The surface that this nanobody covers on its target, a cupin domain-containing protein from an Armatimonadota bacterium, is a set of strands and their neighbouring loops. The strands present hydrophobic side chains interspersed with small polar and acidic ones, and the loops add serine, histidine and arginine.

Target sequence: MTKEYFMSEIHNLYEQIEFPKQGILSKTIHESPSGEVNLFMLPKGEKISGHTSSRDAAVFILRGEADFMLGENWHRVKPGDWFFMEAGLVHALNAVDDLVFMLTLFGS

Starting nanobody: QVQLQESGGGLVQAGGSLRLSCAASGNIRSSDSMGWYRQAPGKEREFVAAILGRDYIVYADSVKGRFTISRDNAKNTVYLQMNSLKPEDTAVYYCASLSYNYWGQGTQVTVSS

The predicted pose of the binder on its target:
Amino acid sequence: MTKEYFMSEIHNLYEQIEFPKQGILSKTIHESPSGEVNLFMLPKGEKISGHTSSRDAAVFILRGEADFMLGENWHRVKPGDWFFMEAGLVHALNAVDDLVFMLTLFGS
Amino acid sequence: QVQLQESGGGLVQAGGSLRLSCAASGNIRSSDSMGWYRQAPGKEREFVAAILGRDYIVYADSVKGRFTISRDNAKNTVYLQMNSLKPEDTAVYYCASLSYNYWGQGTQVTVSS
């Protein structure tokens, strides 16, 4: 059985940070059958309204603080925080200052 | 390079509906982030809705529940279904590739009272 491997790349996520004047900027860091990784940049005051995902996800905060709603509870998050969201969990966020986070979506 | 072409704008009465289309040409992947922004006269361009990555959908609070973004990957087209339109929704609507910072030319939506 022949197995094909994807090319490995090293990404410095801090070097990829840039902010739009308003709204959200997202950059695809990795995409494969096993999942995808995206870097999100939200200027201070931007929001992502409540929604769900069909896939499990993990969030890592690289820069800035935010209020994240996880289910029915709001949490203040800061750089270095990591958390997991099961598929179907309602979540939302408000950027308290210029926010950068990495989102990993597991599976396809 | 990628080219984006919006269509479906026009004049509609308040409470009505319109469906905007954004046809993409060039190298667009189904996992690329795509979105809609709008700009009313004398105002800054503002976020409306986006599909981030393959299927991570977000809306601005002002349109949530009234607008629906969707994508047809077979046609390389992103749609914005706009229901319960208000005069405040009057603007030029722009399609954008949020992964590559490409923008369409815009389509006018005018909602009369």
């Amino acid at each position: 059985m022949t197995k094909e491997y994807f090319m490995s790349e090293i990404h410095n996520l801090y070097e990829q940070i840039e902010f739009p004047k308003q709204g959200i900027l997202s950059k695809t860091i990795h995409e494969s059958p096993s999942g995808e990784v995206n870097l999100f940049m939200l200027p201070k005051g931007e929001k992502i309204s409540g929604h769900t995902s069909s896939r499990d996800a993990a969030v890592f905060i690289l820069r800035g603080e935010a209020d994240f709603m996880l289910g029915e509870n709001w949490h203040r998050v800061k750089p270095g925080d990591w958390f997991f969201m099961e598929a179907g969990l309602v979540h939302a966020l408000n950027a308290v200052d210029d926010l950068v986070f990495m989102l990993t979506l597991f599976g396809s | 390079q990628v080219q984006l072409q919006e269509s479906g704008g026009g004049l509609v009465q308040a409470g009505g509906s319109l469906r905007l289309s954004c046809a993409a040409s060039g190298n667009i992947r189904s996992s690329d982030s795509m979105g809609w922004y709008r700009q009313a006269p004398g105002k800054e361009r503002e976020f409306v809705a986006a599909i981030l990555g393959r299927d991570y959908i977000v809306y601005a609070d002002s349109v949530k529940g009234r607008f629906t973004i969707s994508r047809d990957n077979a046609k390389n087209t992103v749609y914005l279904q706009m229901n319960s339109l208000k005069p405040e929704d009057t603007a030029v609507y722009y399609c954008a590739s949020l992964s590559y910072n490409y923008w369409g030319q815009g389509t006018q939506v005018t909602v009369s009272s």

Every structure here is a model, and each effect on binding comes from a calculation, not an experiment. Residues are numbered sequentially along each chain, not by an antibody scheme.

In the starting model, the binder's CDR1 hydrogen-bonds to target Ser26 and Glu31. CDR2 runs from target Phe40 across Ile48 and His51 to Arg55, while framework Tyr37 and Lys64 reach target backbone at Ile24 and Gly50. Each mutant is built on the reference, the best design so far, and compared with it.

N101G removes the side chain of binder Asn101, a CDR3 residue with no steady target contact. Predicted target binding is preserved, and the swap is not kept. Gly101 only grazes target Leu25. Elsewhere, binder Arg54 gains a salt bridge to target Glu31 and the backbone of binder Asp61 bonds to target Ser49, with no net benefit. The asparagine probably contributes little.

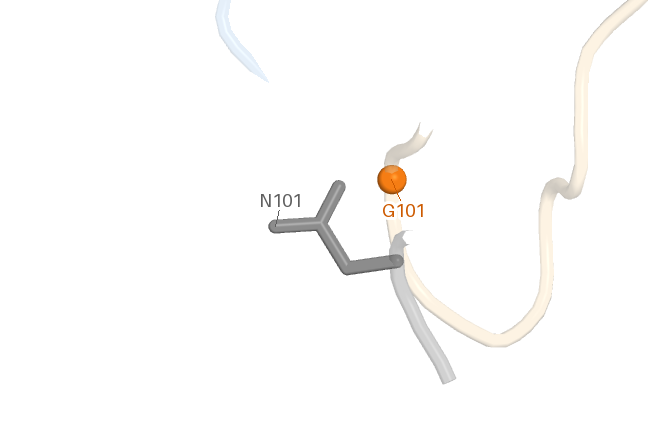
N101G, with no target residue near enough to draw; close-ups show the old side chain in gray, the new one in orange and target residues in blue. Throughout, dashed lines are the polar contacts of just the one model drawn; a bond that most other predictions lack is treated as absent in the text.

R54A shortens binder Arg54 in CDR2, which sits close to the like charge of target Arg55. This swap is expected to lower affinity for the target. The mutant cannot be placed on the target with confidence, so there are no new contacts to read. Removing an apparent repulsion does not pay here, which suggests that the arginine supplies something a methyl group cannot.

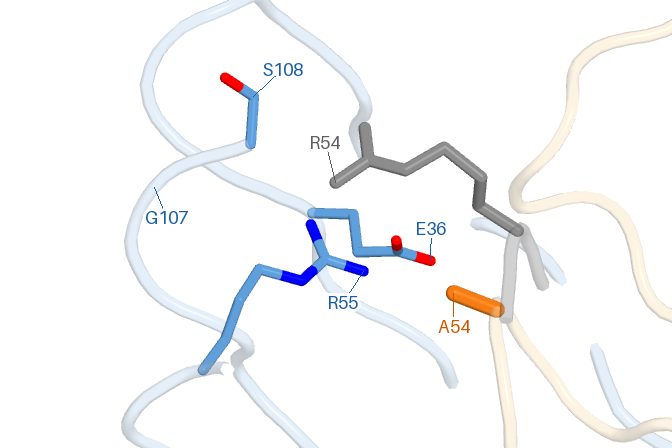
R54A with target Glu36, Arg55, Gly107 and Ser108.

S31G strips the side chain from binder Ser31 in CDR1, which rests against target Glu31 and hydrogen-bonds to it. The swap leaves predicted binding essentially unchanged and is not kept. Gly31 makes only glancing contact with target Thr28 and Glu31. The serine's hydrogen bond appears dispensable, perhaps because water serves the glutamate about as well.

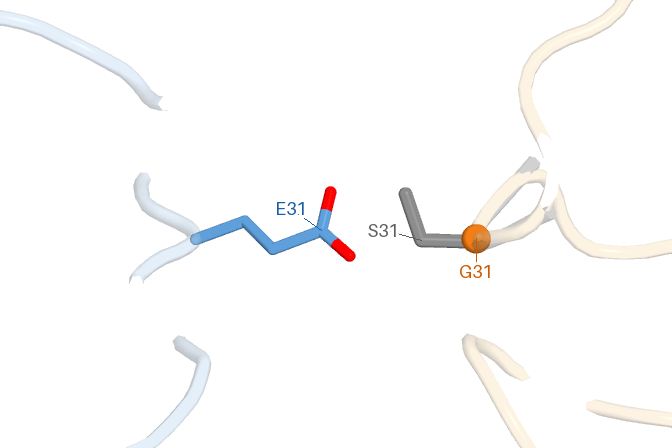
S31G with target Glu31.

S33I replaces binder Ser33, a CDR1 residue hydrogen-bonded to target Ser26. Taken alone, this variant may well bind less tightly than the reference, according to the prediction. No reliable binding geometry emerges. Isoleucine has no hydroxyl and is bulkier, so a lost hydrogen bond, crowding or both could be responsible.

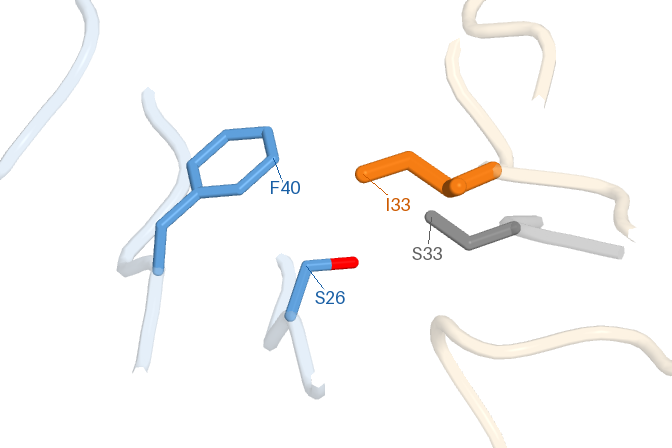
S33I with target Ser26 and Phe40.

S99T adds a methyl group to binder Ser99 in CDR3, which brushes target Ser26. Applied to this binder, it yields a design computed to be about equivalent to the reference, which stays as it is. Thr99 lies lightly against target Leu25 and Ser26. There seems to be room for the methyl, but little for it to grip.

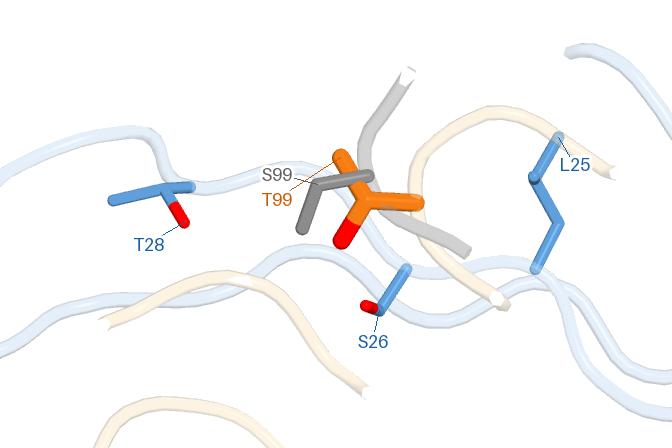
S99T with target Leu25, Ser26 and Thr28.

D55R and Y59M enter CDR2 together. Binder Asp55 forms a salt bridge with target Arg55, and binder Tyr59 hydrogen-bonds through its backbone to target Ser49. In the double mutant, predicted target binding is diminished, and the model does not settle on a dependable arrangement. The charge reversal is the likelier cause, since it turns an attraction into a repulsion, whereas methionine could still make the backbone bond. Neither swap is tested separately, so this remains an inference.

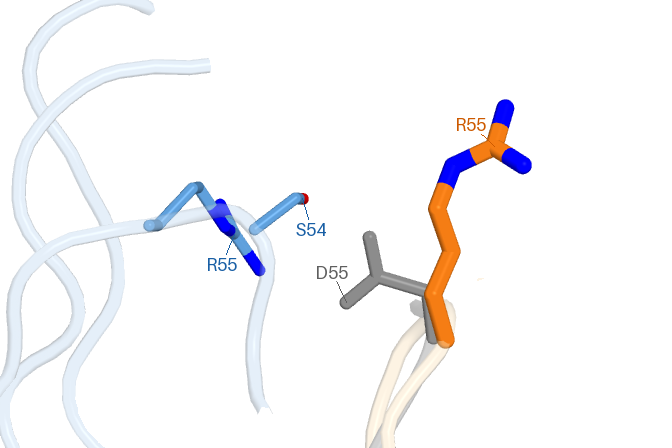
D55R with target Ser54 and Arg55.

Y56E exchanges an aromatic ring in CDR2 for a carboxylate. Binder Tyr56 hydrogen-bonds to target His51 and His91 and lies against both, as well as target Leu103. The swap is expected to raise affinity by a large margin, and this mutant becomes the reference. Glu56 hydrogen-bonds to target Ser53 and nestles against Ser53 and Leu105. Binder Arg29 now meets target Thr28, binder Leu52 reaches target Ile48 and binder Val58 reaches target Ser49, while binder Tyr37 loses its bond to the backbone of target Ile24. A slimmer, acidic side chain may let the loop seat better, and its charge should suit the neighbourhood of target Arg55. The tyrosine's well-connected appearance is a poor guide to its worth.

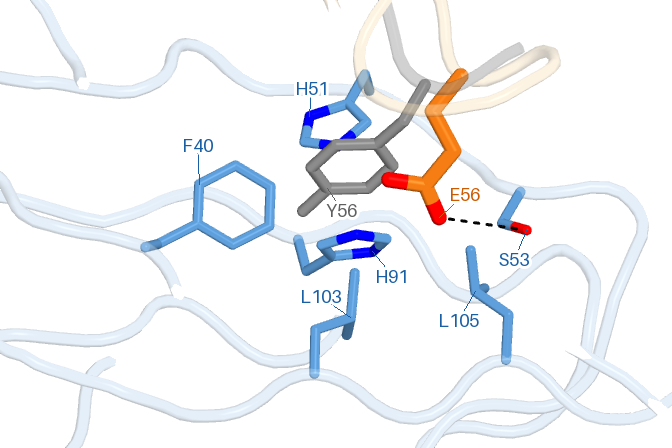
Y56E with target Phe40, His51, Ser53, His91, Leu103 and Leu105.

V58T puts a hydroxyl in place of one methyl of binder Val58, the CDR2 residue lying across target Ile48, Ser49 and His51. It weakens predicted binding to the target. Thr58 stays against Ile48 and His51 and forms a hydrogen bond to the backbone of Ser49. Because the two side chains are nearly the same shape, polarity is the likely problem: the new bond may not repay the cost of drawing a hydroxyl out of water beside an isoleucine.

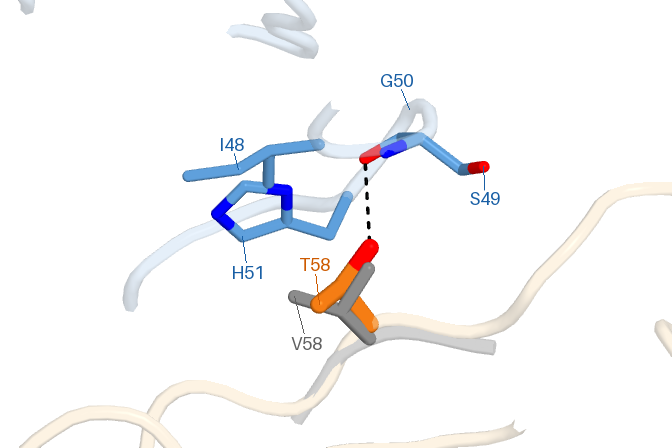
V58T with target Ile48, Ser49, Gly50 and His51.

R54L gives binder position 54 a hydrophobic side chain. In the current reference, Arg54 is still near target Arg55, but it also leans on target Ser108 and hydrogen-bonds to its backbone. On its own, the variant is predicted to bind less tightly than the reference. Leu54 only skims target Glu31, Glu36 and Arg55, and binder Ser31 loses its close fit against target Glu31. As with alanine, the likely deficit is the arginine's reach and hydrogen bonding, and perhaps its positive charge near the target's glutamates.

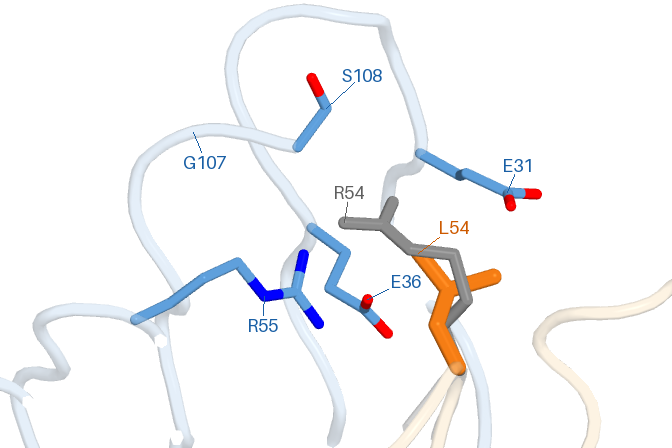
R54L with target Glu31, Glu36, Arg55, Gly107 and Ser108.

G53L adds a side chain at binder Gly53 in CDR2, which has only faint contact with target Glu36 and Asn38. The result is a predicted looser binder. Leu53 does fit against target Asn38, Phe40 and Leu105, and new interactions link binder Arg29 to target Glu31 and binder Asp55 to target Ser54. However, binder Ser31, Leu52 and Arg54 lose their close contact with target Glu31, Phe40 and Ser108, respectively. The leucine seems to make room for itself by displacing its neighbours, and the loop may also need glycine's backbone freedom.

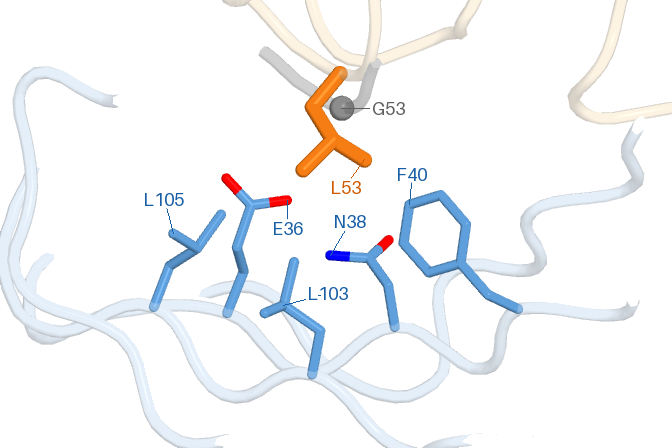
G53L with target Glu36, Asn38, Phe40, Leu103 and Leu105.

R54G removes the whole side chain of binder Arg54, which contacts target Ser108 and lies near target Arg55. Predicted target binding is greatly diminished. The mutant's position on the target is too uncertain to interpret. Glycine cannot replace the arginine's side-chain contacts, and next to binder Gly53 it may also leave the loop too flexible.

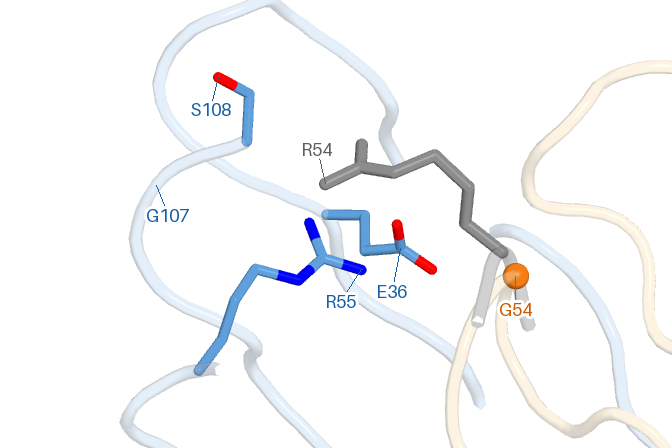
R54G with target Glu36, Arg55, Gly107 and Ser108.

R29H is paired with V58T. Binder Arg29 in CDR1 rests on target Thr28, and binder Val58 covers target Ile48, Ser49 and His51. The pair is expected to lower affinity sharply, and no trustworthy complex is obtained. V58T alone costs less against the same reference, which suggests that shortening Arg29 adds to the damage, although R29H is not tested by itself.

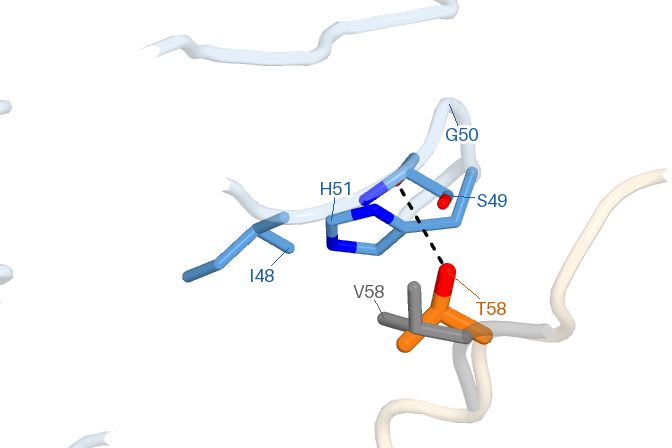
V58T, from the double mutant with R29H, with target Ile48, Ser49, Gly50 and His51.

R54S offers a small hydroxyl side chain where binder Arg54 reaches past target Arg55 to the backbone of target Ser108. It greatly weakens predicted binding, and the model finds no convincing placement. Polarity alone is apparently not enough. Alanine, leucine, glycine and serine all fall short of arginine, consistent with a need for length together with a charged, hydrogen-bonding tip.

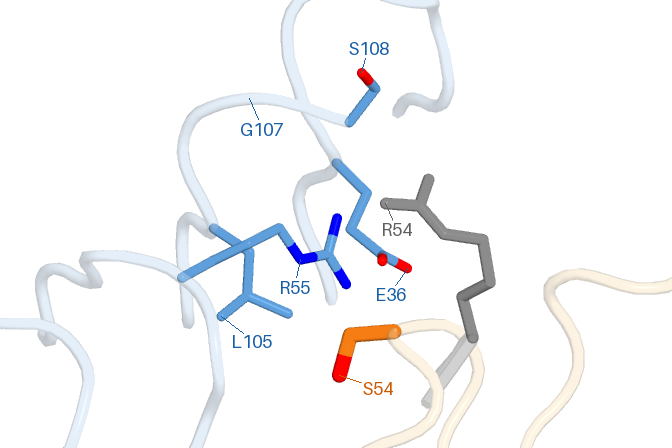
R54S, laid onto the earlier design's pose, with target Glu36, Arg55, Leu105, Gly107 and Ser108.

S31T in CDR1 comes with Y100L in CDR3. Binder Ser31 touches and hydrogen-bonds to target Glu31, while binder Tyr100 just grazes target Leu25. Taken together, the swaps give a variant predicted to bind more tightly, and it becomes the reference. Thr31 hydrogen-bonds to target Thr28 through both backbone and side chain, and sits against target Thr28, Glu31 and Glu36. Leu100 remains marginal to target Leu25. Binder Glu56 gains a salt bridge to target Arg55, and binder Ser99 a hydrogen bond to target Ser26. The contacts point toward threonine anchoring CDR1 in a way that neither serine nor glycine does, but the gain can only be credited to the pair.

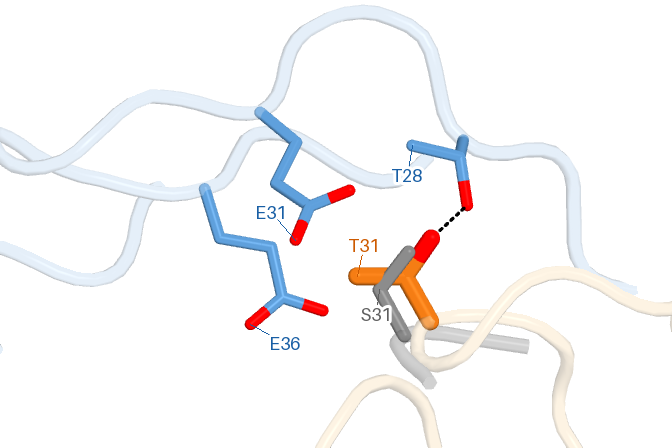
S31T, from the double mutant with Y100L, with target Thr28, Glu31 and Glu36.

G53L is now applied to the updated reference, where binder Gly53 still lies lightly against target Glu36 and Asn38. It yields a much looser binder in the prediction. Leu53 contacts target Asn38 and Phe40, and binder Arg54 gains salt bridges to target Glu31 and Glu36. Meanwhile, binder Arg29 leaves target Thr28, and binder Thr31 loses its hydrogen bonds to that residue. In both backgrounds, bulk at position 53 appears to unseat CDR1, and the new salt bridges do not compensate.

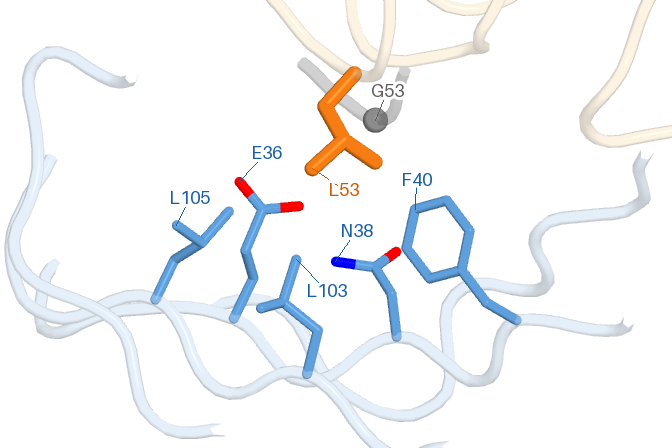
G53L on the updated reference, with target Glu36, Asn38, Phe40, Leu103 and Leu105.

S30H enlarges binder Ser30, a CDR1 residue in slight contact with target Glu31. Predicted target binding is enhanced, and the mutant becomes the reference. His30 is likewise only in slight contact with target Glu31, and binder Thr31 no longer sits against target Glu36. The contacts do not explain this gain.

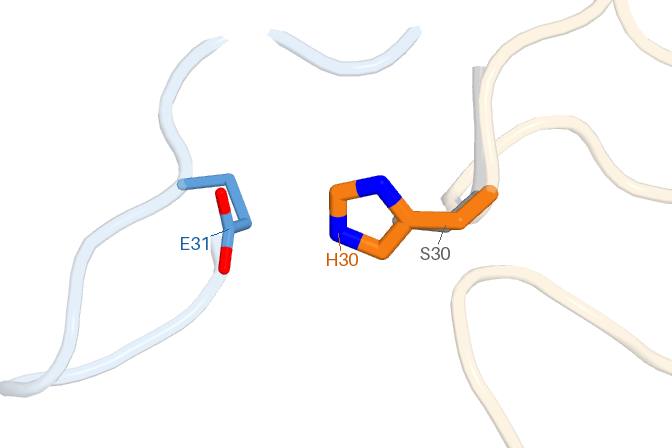
S30H with target Glu31.

The best design overall carries S30H, S31T, Y56E and Y100L. It is predicted to bind far better than the starting nanobody, and its interface is modelled with confidence.

Final nanobody: QVQLQESGGGLVQAGGSLRLSCAASGNIRHTDSMGWYRQAPGKEREFVAAILGRDEIVYADSVKGRFTISRDNAKNTVYLQMNSLKPEDTAVYYCASLSLNYWGQGTQVTVSS

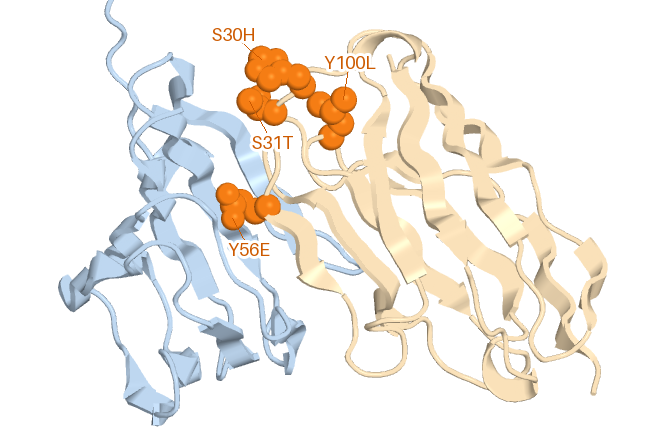
The final complex, with the target in pale blue, the binder in pale orange and the side chains that differ from the start as orange spheres.

The predictions favor a binder whose CDR2 carries the interface. They support acidic side chains at binder positions 55 and 56, facing target Arg55, with Glu56 also bonding to target Ser53. Beside these they favor Arg54 reaching target Ser108, despite the nearby like charge, and glycine at 53. Hydrophobic binder Leu52 and Val58 cover target Phe40, Ile48 and His51.

Along the target strand from Ile24 to Thr28, the models favor small hydroxyl side chains: binder Thr31 at target Thr28, and binder Ser33 and Ser99 at target Ser26. Binder Leu98 adds contact with target Ile24 and a backbone bond to Ser26. His30 is favored without a clear structural reason, while binder positions 99 and 101 tolerate the swaps tried.

The predictions argue against bulk at binder positions 33 and 53, a return to tyrosine at 56, a hydroxyl at 58, shorter uncharged replacements for Arg54 and, less certainly, a positive charge at 55. They also caution against adding a contact at the expense of those that already hold the loops in place.